# Design review: a minibinder for a polyketide cyclase

Target, a polyketide cyclase from Pseudomonadota: MTVRSVNHATIRVERTYDASPERVFAAWSSVEALLRWNAMGDDWHMAYDHFDFRVGGGEVFRFGKTGGETYISTGSYQDIVPNERIISAGTMRRETTPISSSIVTVDLAPAGKGCRLVLTEQAAFLDDEDKPEYRQAGWSAMLDNLGEALKNQGAPV

Starting minibinder, 77 residues: MVKKEKIDARGMSIDDFAHLIRKYQKEGYTLYLSKSKILKIVSDDEIIYVSLNDANTAAAEFFEKFAGVNEWDDDEQ

The two are predicted to dock like this:
């Protein structure tokens, strides 16, 4: 912790889902939906301390392995265009240590009967506490989890 | 009767590499990352050695920490 630095990077992940833009958008718009696809495994804790899905609203999300370090994501919604776009801005800490600050943009567009999603995170990674490559791998895994959850949406899951 | 294979992931994007990991996990393989940063994908019938660049080594470390890739001690080969 003796050397300060900022590493700026952009993470981009694209997926096409067999679900409508409305169904994909809904997966981002409630805690129940978010927790359904954000699961990392049985030995993980995940919880929202605050979730106010509107422009000017905020969120506080905590997660981590049981018995391990807790990560806290704090953010606010900068733009929400129903079924089309979500922009949030915030920070992530590991315990009390800031590890990144960023803007996350989720863009949705029709793709036939499905939906093309593009997620872009423009981040400042702080003091070598986190790496762009980790964030890229994490988003890739989570957006695949979203795809699996959407396949089960023929009935509520 | 163990078949040995190689995959070169040094040219893969992190997204393509993450898909590779997820694919083999879904097919029932067990994945290991060694201390020397060699990725090994194992089933009853097959061992696959995966070559990594620096970016995909970092991605593999993420999966070892968070998402189902196991630690492998090189001294136990």

The site centers on a helical stretch of the target from Glu133 to Glu148, where small residues (Ala137, Gly138, Ala141) lie among larger polar and aromatic ones. On binder helix 1, Ile14 rests against this stretch, while Asp15, His19, Arg22 and Lys26 make polar contacts with target Arg15, Ser140, Asp144, Asn145 and Glu148. On binder helix 2, Ala58, Glu61, Phe62 and Phe63 gather around target Tyr134 and Ala137, and Phe66 reaches target Trp44 and Tyr71.

All structures and binding effects here are computed, not measured.

## 1. Aspartate in place of Phe63

Aspartate in place of binder Phe63 is predicted to weaken binding greatly relative to the starting design, the first running best. The phenylalanine on helix 2 lies against target Ala137, whereas the mutant cannot be placed reliably on the target. A short, charged side chain is probably a poor cover for a nonpolar methyl group.

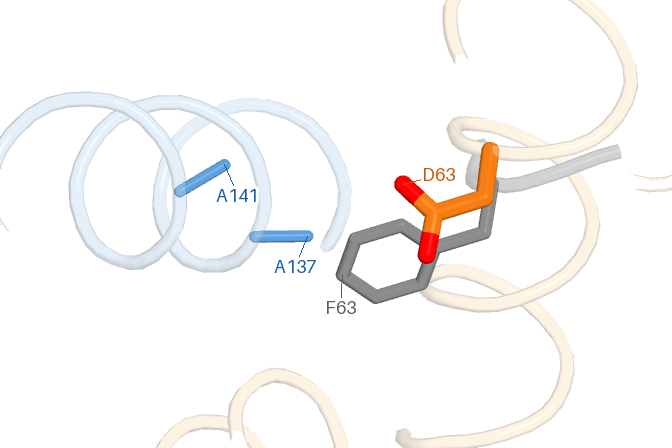
Aspartate (new side chain, orange) in place of binder Phe63 (old side chain, gray), with target Ala137 and Ala141 in blue. Each close-up shows one of several predicted models, with close polar atoms joined by dashes; the text goes by what most predictions agree on, which may be fewer bonds.

## 2. Proline in place of Glu61

With proline in place of binder Glu61, the modelled interface deteriorates sharply. The glutamate hydrogen-bonds to target Tyr134, and the mutant has no dependable binding arrangement. Proline cannot make that side-chain bond and also lacks a backbone amide hydrogen, so it may distort helix 2.

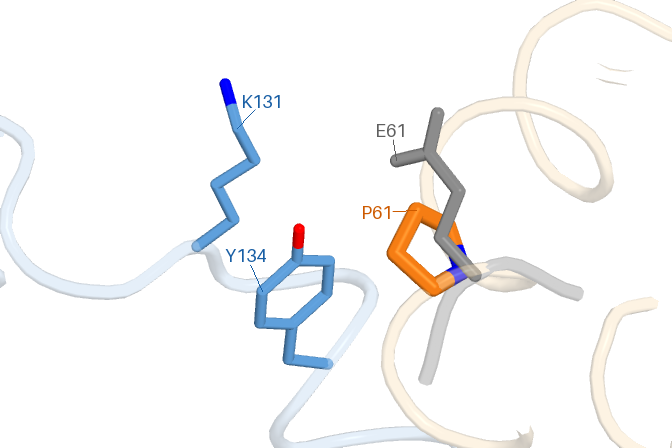
Proline in place of binder Glu61, with target Lys131 and Tyr134.

## 3. Glutamate in place of Ala59

Glutamate in place of binder Ala59 is computed to be highly unfavorable. This helix 2 alanine only grazes target Ala137, yet its replacement leaves the binder's position uncertain. A light contact need not mean spare room: glutamate may crowd the helices or bury an unpaired charge.

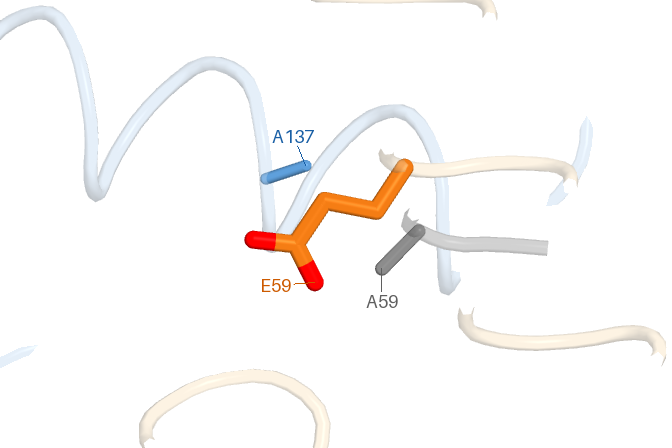
Glutamate in place of binder Ala59, beside target Ala137.

## 4. Lysine in place of Gly11, glutamate in place of Asp74

Lysine in place of binder Gly11, together with glutamate in place of Asp74, leaves predicted binding essentially unchanged. Both positions lie in loops and make no lasting contact with the target before or after, which fits the result. Neither replacement is kept.

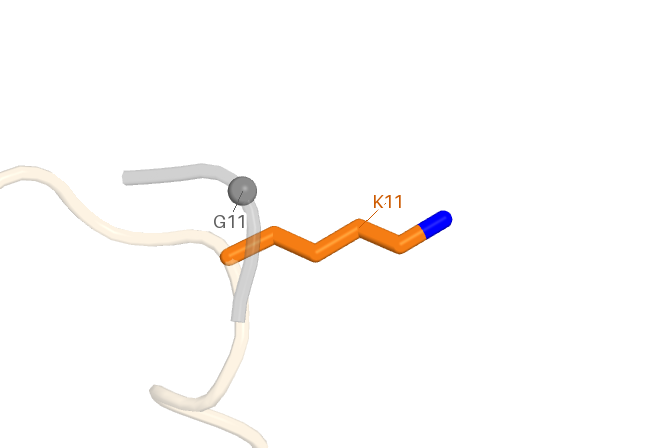
Lysine in place of binder Gly11, with no target residue near enough to be drawn.

## 5. Phenylalanine in place of Asp15

The mutant with phenylalanine in place of binder Asp15 comes out far behind in the prediction. From helix 1, the aspartate forms a salt bridge with target Arg15 and a hydrogen bond with target Ser140. Phenylalanine can supply neither, which may explain why no convincing complex emerges.

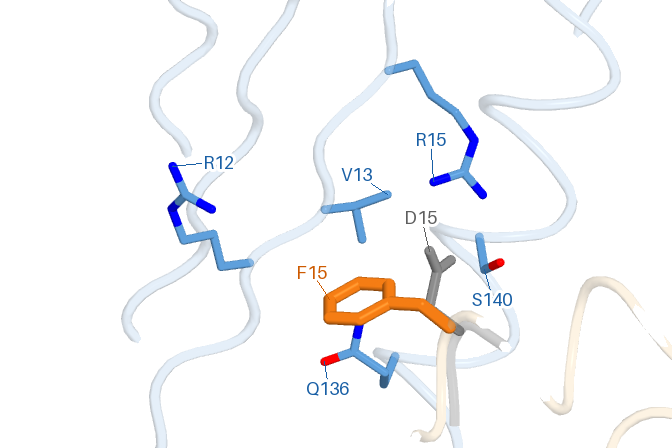
Phenylalanine in place of binder Asp15, overlaid on the earlier design's pose, with target residues including Arg15, Gln136 and Ser140.

## 6. Phenylalanine in place of Ile14

Phenylalanine in place of binder Ile14 is predicted to diminish binding severely. The isoleucine on helix 1 nestles against target Glu133, Gln136 and Ala137, while the mutant finds no clear seat. Both side chains are hydrophobic, so the likely difficulty is the size or shape of the ring.

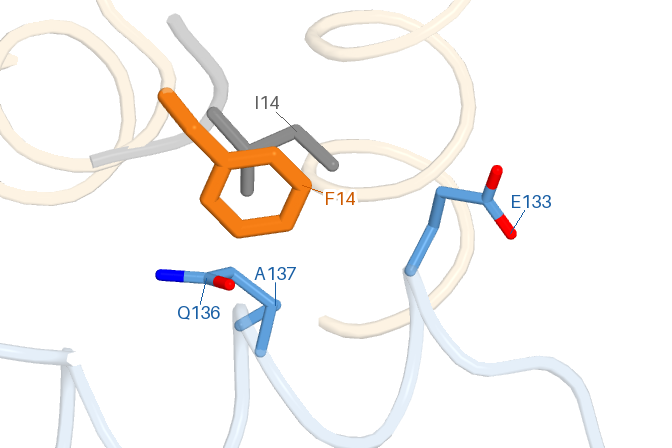
Phenylalanine in place of binder Ile14, facing target Glu133, Gln136 and Ala137.

## 7. Valine in place of Phe62

The modelled interface deteriorates greatly with valine in place of binder Phe62. The original ring on helix 2 spreads over target Tyr134, Ala137 and Gly138, and without it the docking is uncertain. Valine is probably too short to fill the space above the small alanine and glycine.

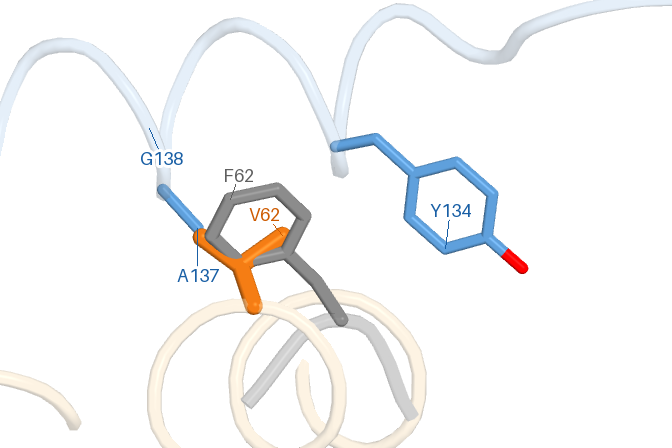
Valine in place of binder Phe62, with target Tyr134, Ala137 and Gly138.

## 8. Isoleucine in place of Phe62

Isoleucine in place of binder Phe62 is computed to be strongly unfavorable. The ring's contacts with target Tyr134, Ala137 and Gly138 again give way to an ill-defined complex. One carbon more than valine is not enough, suggesting that this patch suits a broad, flat side chain better than a branched aliphatic one.

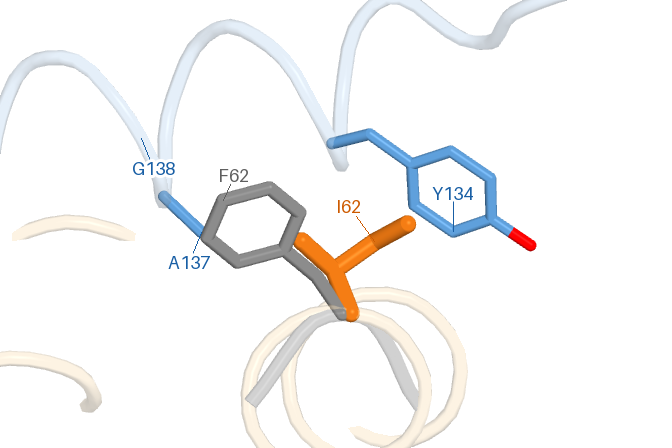
Isoleucine in place of binder Phe62, overlaid on the earlier design's pose, with target Tyr134, Ala137 and Gly138.

## 9. Leucine in place of Glu61

Leucine in place of binder Glu61 is predicted to weaken binding. The hydrogen bond to target Tyr134 disappears, and leucine makes no persistent contact in return. Because leucine suits helices well, the loss points to a role for the polar contact itself, with proline's larger penalty perhaps reflecting added backbone strain.

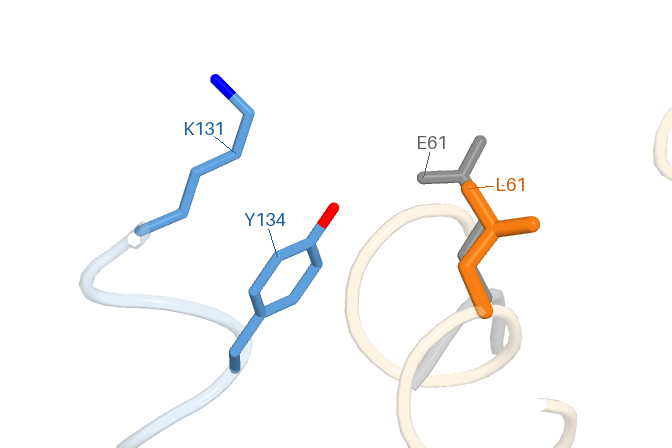
Leucine in place of binder Glu61, near target Lys131 and Tyr134.

## 10. Phenylalanine in place of Ile14, leucine in place of Phe63

With phenylalanine in place of binder Ile14 and leucine in place of Phe63, the mutant comes out far behind in the prediction. Both original residues touch target Ala137, and the mutant's placement is unreliable. The replacement at position 14 carries a large penalty alone, so little can be concluded about leucine at 63.

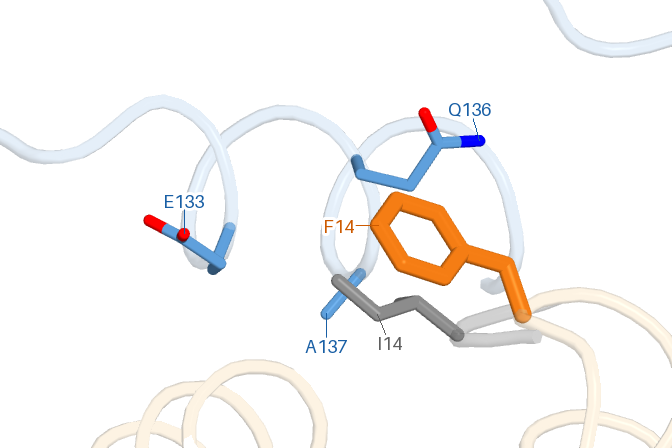
Phenylalanine in place of binder Ile14, overlaid on the earlier design's pose, with target Glu133, Gln136 and Ala137.

## 11. Asparagine in place of Arg22, tyrosine in place of Phe63

Asparagine in place of binder Arg22, paired with tyrosine in place of Phe63, is predicted to diminish binding greatly. The arginine on helix 1 lies along target Asp144 and hydrogen-bonds to Asn145, whereas the shorter asparagine only brushes Asp144. Tyrosine keeps the contact with target Ala137 and adds Ala141. Lost reach at position 22 is a plausible cause, but burying the tyrosine hydroxyl could also be costly, and the two effects cannot be separated.

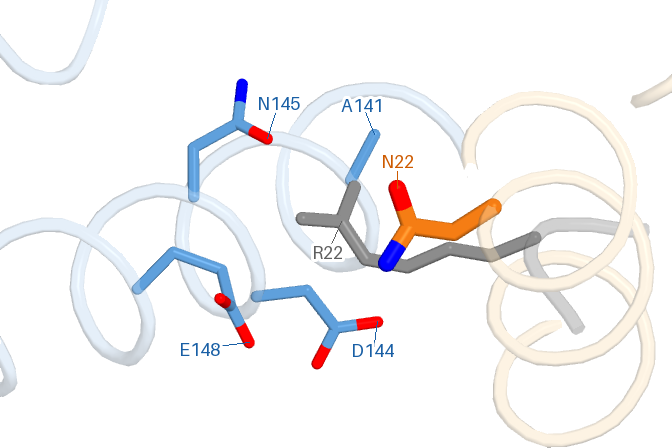
Asparagine in place of binder Arg22, with target Ala141, Asp144, Asn145 and Glu148.

## 12. Leucine in place of Ile14

Leucine in place of binder Ile14 is computed to be very unfavorable, leaving the starting design as the running best. Isoleucine fits against target Glu133, Gln136 and Ala137, but its isomer yields no trustworthy arrangement. Together with the phenylalanine result, this suggests that the precise shape of the side chain matters here.

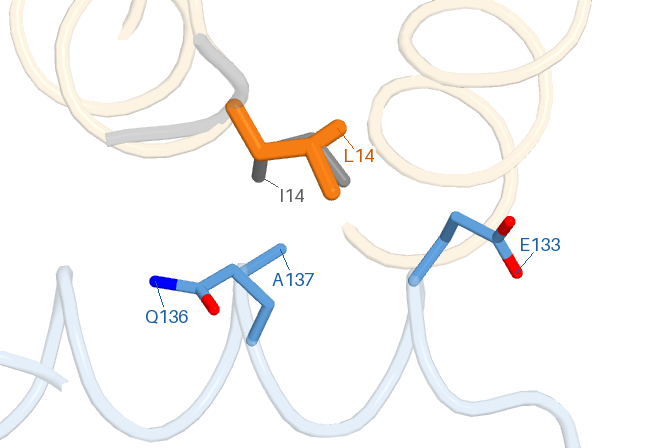
Leucine in place of binder Ile14, beside target Glu133, Gln136 and Ala137.

## 13. Methionine in place of Ala67

Methionine in place of binder Ala67 is predicted to boost binding, and this mutant becomes the running best. The alanine, in the loop after helix 2, has no consistent partner, while methionine reaches target Met142. This flexible, nonpolar contact apparently outweighs the accompanying loss of packing between binder Arg22 and target Asp144.

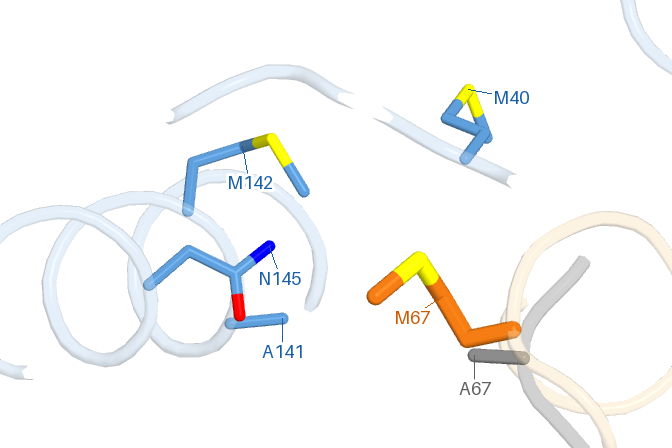
Methionine in place of binder Ala67, with target Met40, Ala141, Met142 and Asn145.

## 14. Histidine in place of Ala18, tyrosine in place of His19

With histidine in place of binder Ala18 and tyrosine in place of His19, the modelled interface deteriorates severely against the running best. On helix 1, the alanine just skims target Ser140, and the original histidine hydrogen-bonds to target Arg15 and Asp144. The mutant has no well-defined position. Crowding at 18, disrupted hydrogen bonds at 19, or both could be responsible.

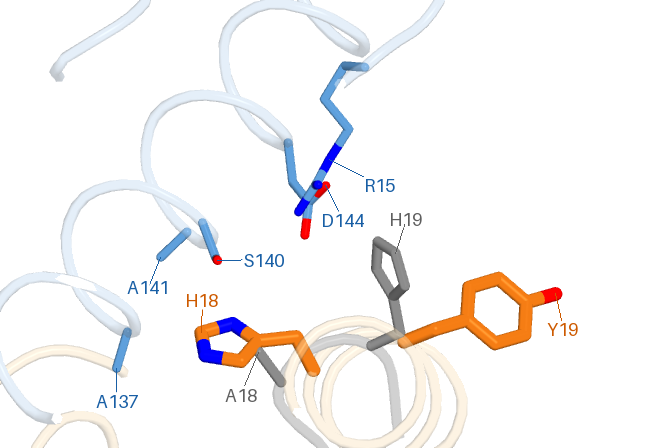
Histidine in place of binder Ala18 and tyrosine in place of His19, with target residues including Arg15, Ser140 and Asp144.

## 15. Lysine in place of Gly68

Lysine in place of binder Gly68 comes out behind in the prediction and is not kept. Neither residue holds a contact with the target, so the contacts do not explain the result. Glycine may allow a loop conformation that lysine adopts less easily.

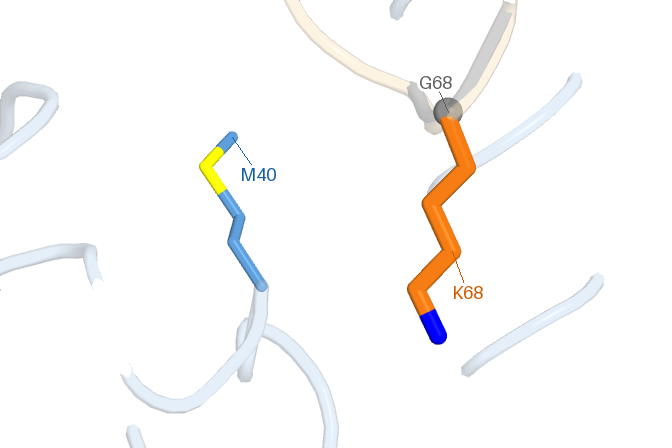
Lysine in place of binder Gly68, with target Met40.

## 16. Leucine in place of Ala58

Leucine in place of binder Ala58 is computed to be favorable and joins Met67 in the running best. On helix 2, leucine retains alanine's contacts with target Glu133 and Tyr134 and extends to Lys131. It probably covers more of the tyrosine ring and the hydrocarbon stems of the two charged residues. Elsewhere, binder Arg22 settles back against target Asp144.

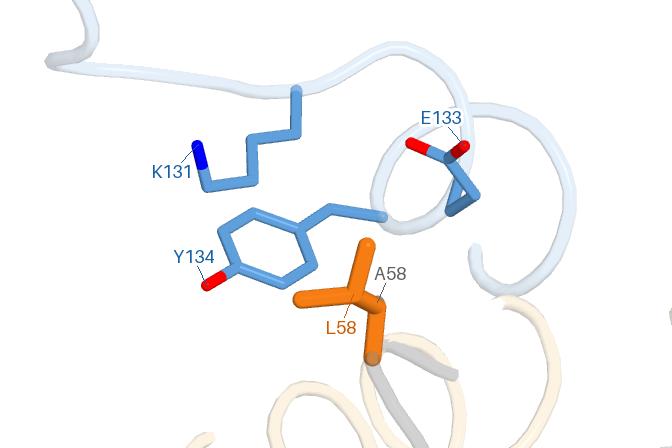
Leucine in place of binder Ala58, with target Lys131, Glu133 and Tyr134.

## 17. Arginine in place of Lys26, tryptophan in place of Phe62

Arginine in place of binder Lys26, combined with tryptophan in place of Phe62, is predicted to strengthen binding, and both are carried forward. Arginine on helix 1 preserves the salt bridge to target Glu148 and also lies against that residue. Tryptophan covers target Tyr134, Ala137 and Gly138 as before and adds Ala141, consistent with a preference for a broad ring.

Other contacts shift too. Binder Phe63 moves from target Ala137 to Ala141, which binder Arg22 now also touches. Binder His19 gains packing against target Asp144 but loses its hydrogen bond to target Arg15. Neither replacement is tested alone, so the gain belongs to the pair.

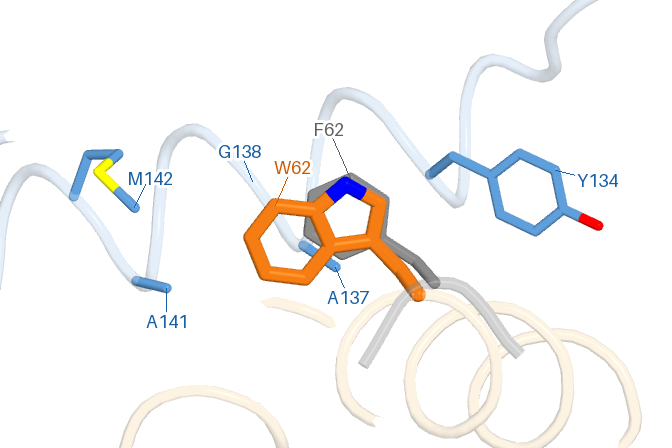
Tryptophan in place of binder Phe62, with target Tyr134, Ala137, Gly138, Ala141 and Met142.

## The resulting design

The overall best, mutant 17: MVKKEKIDARGMSIDDFAHLIRKYQREGYTLYLSKSKILKIVSDDEIIYVSLNDANTLAAEWFEKFMGVNEWDDDEQ

It carries Arg26, Leu58, Trp62 and Met67 and comes out far ahead of the starting design in the prediction, with a confidently modelled interface. In this complex, binder Met67 touches target Met40 as well as Met142, and binder Lys65 hydrogen-bonds to target Tyr71. Binder Phe66 sits against Trp44, Phe63 and Tyr71 of the target.

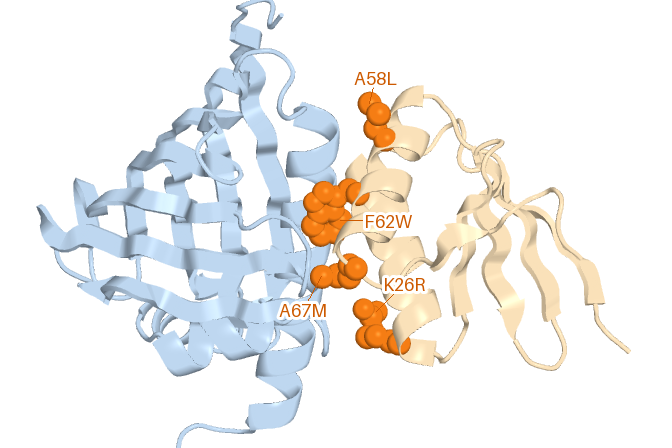
The whole final complex, with the target pale blue, the binder pale orange and side chains that differ from the start as orange spheres.

## What this target wants from a binder

The predictions favor a closely fitted nonpolar center over target Tyr134, Ala137, Gly138 and Ala141. On the binder, that means isoleucine at 14, a broad aromatic ring at 62, phenylalanine at 63 and a small residue at 59. Toward the edges, they favor longer nonpolar side chains at two positions, leucine at 58 and methionine at 67. Binder Phe66 meets the target's aromatic cluster, though no mutant tests it.

They also favor keeping the polar pairs, each given with the binder residue first: Asp15 with Arg15 and Ser140, His19 with Asp144, Arg22 with Asn145, a positive residue at 26 with Glu148, and Glu61 with Tyr134. Support is firmest for binder positions 15 and 61, where single replacements isolate the effect.

The binder changes to avoid, as modelled, are acidic residues at 59 or 63, valine or isoleucine at 62, leucine or phenylalanine at 14, hydrophobic residues at 15 or 61, proline at 61 and lysine at 68. Enlarging 18 and 19 together is also disfavored, as is asparagine at 22 with tyrosine at 63. Added bulk appears to help predicted binding where it reaches more of the target while preserving that position's existing contacts.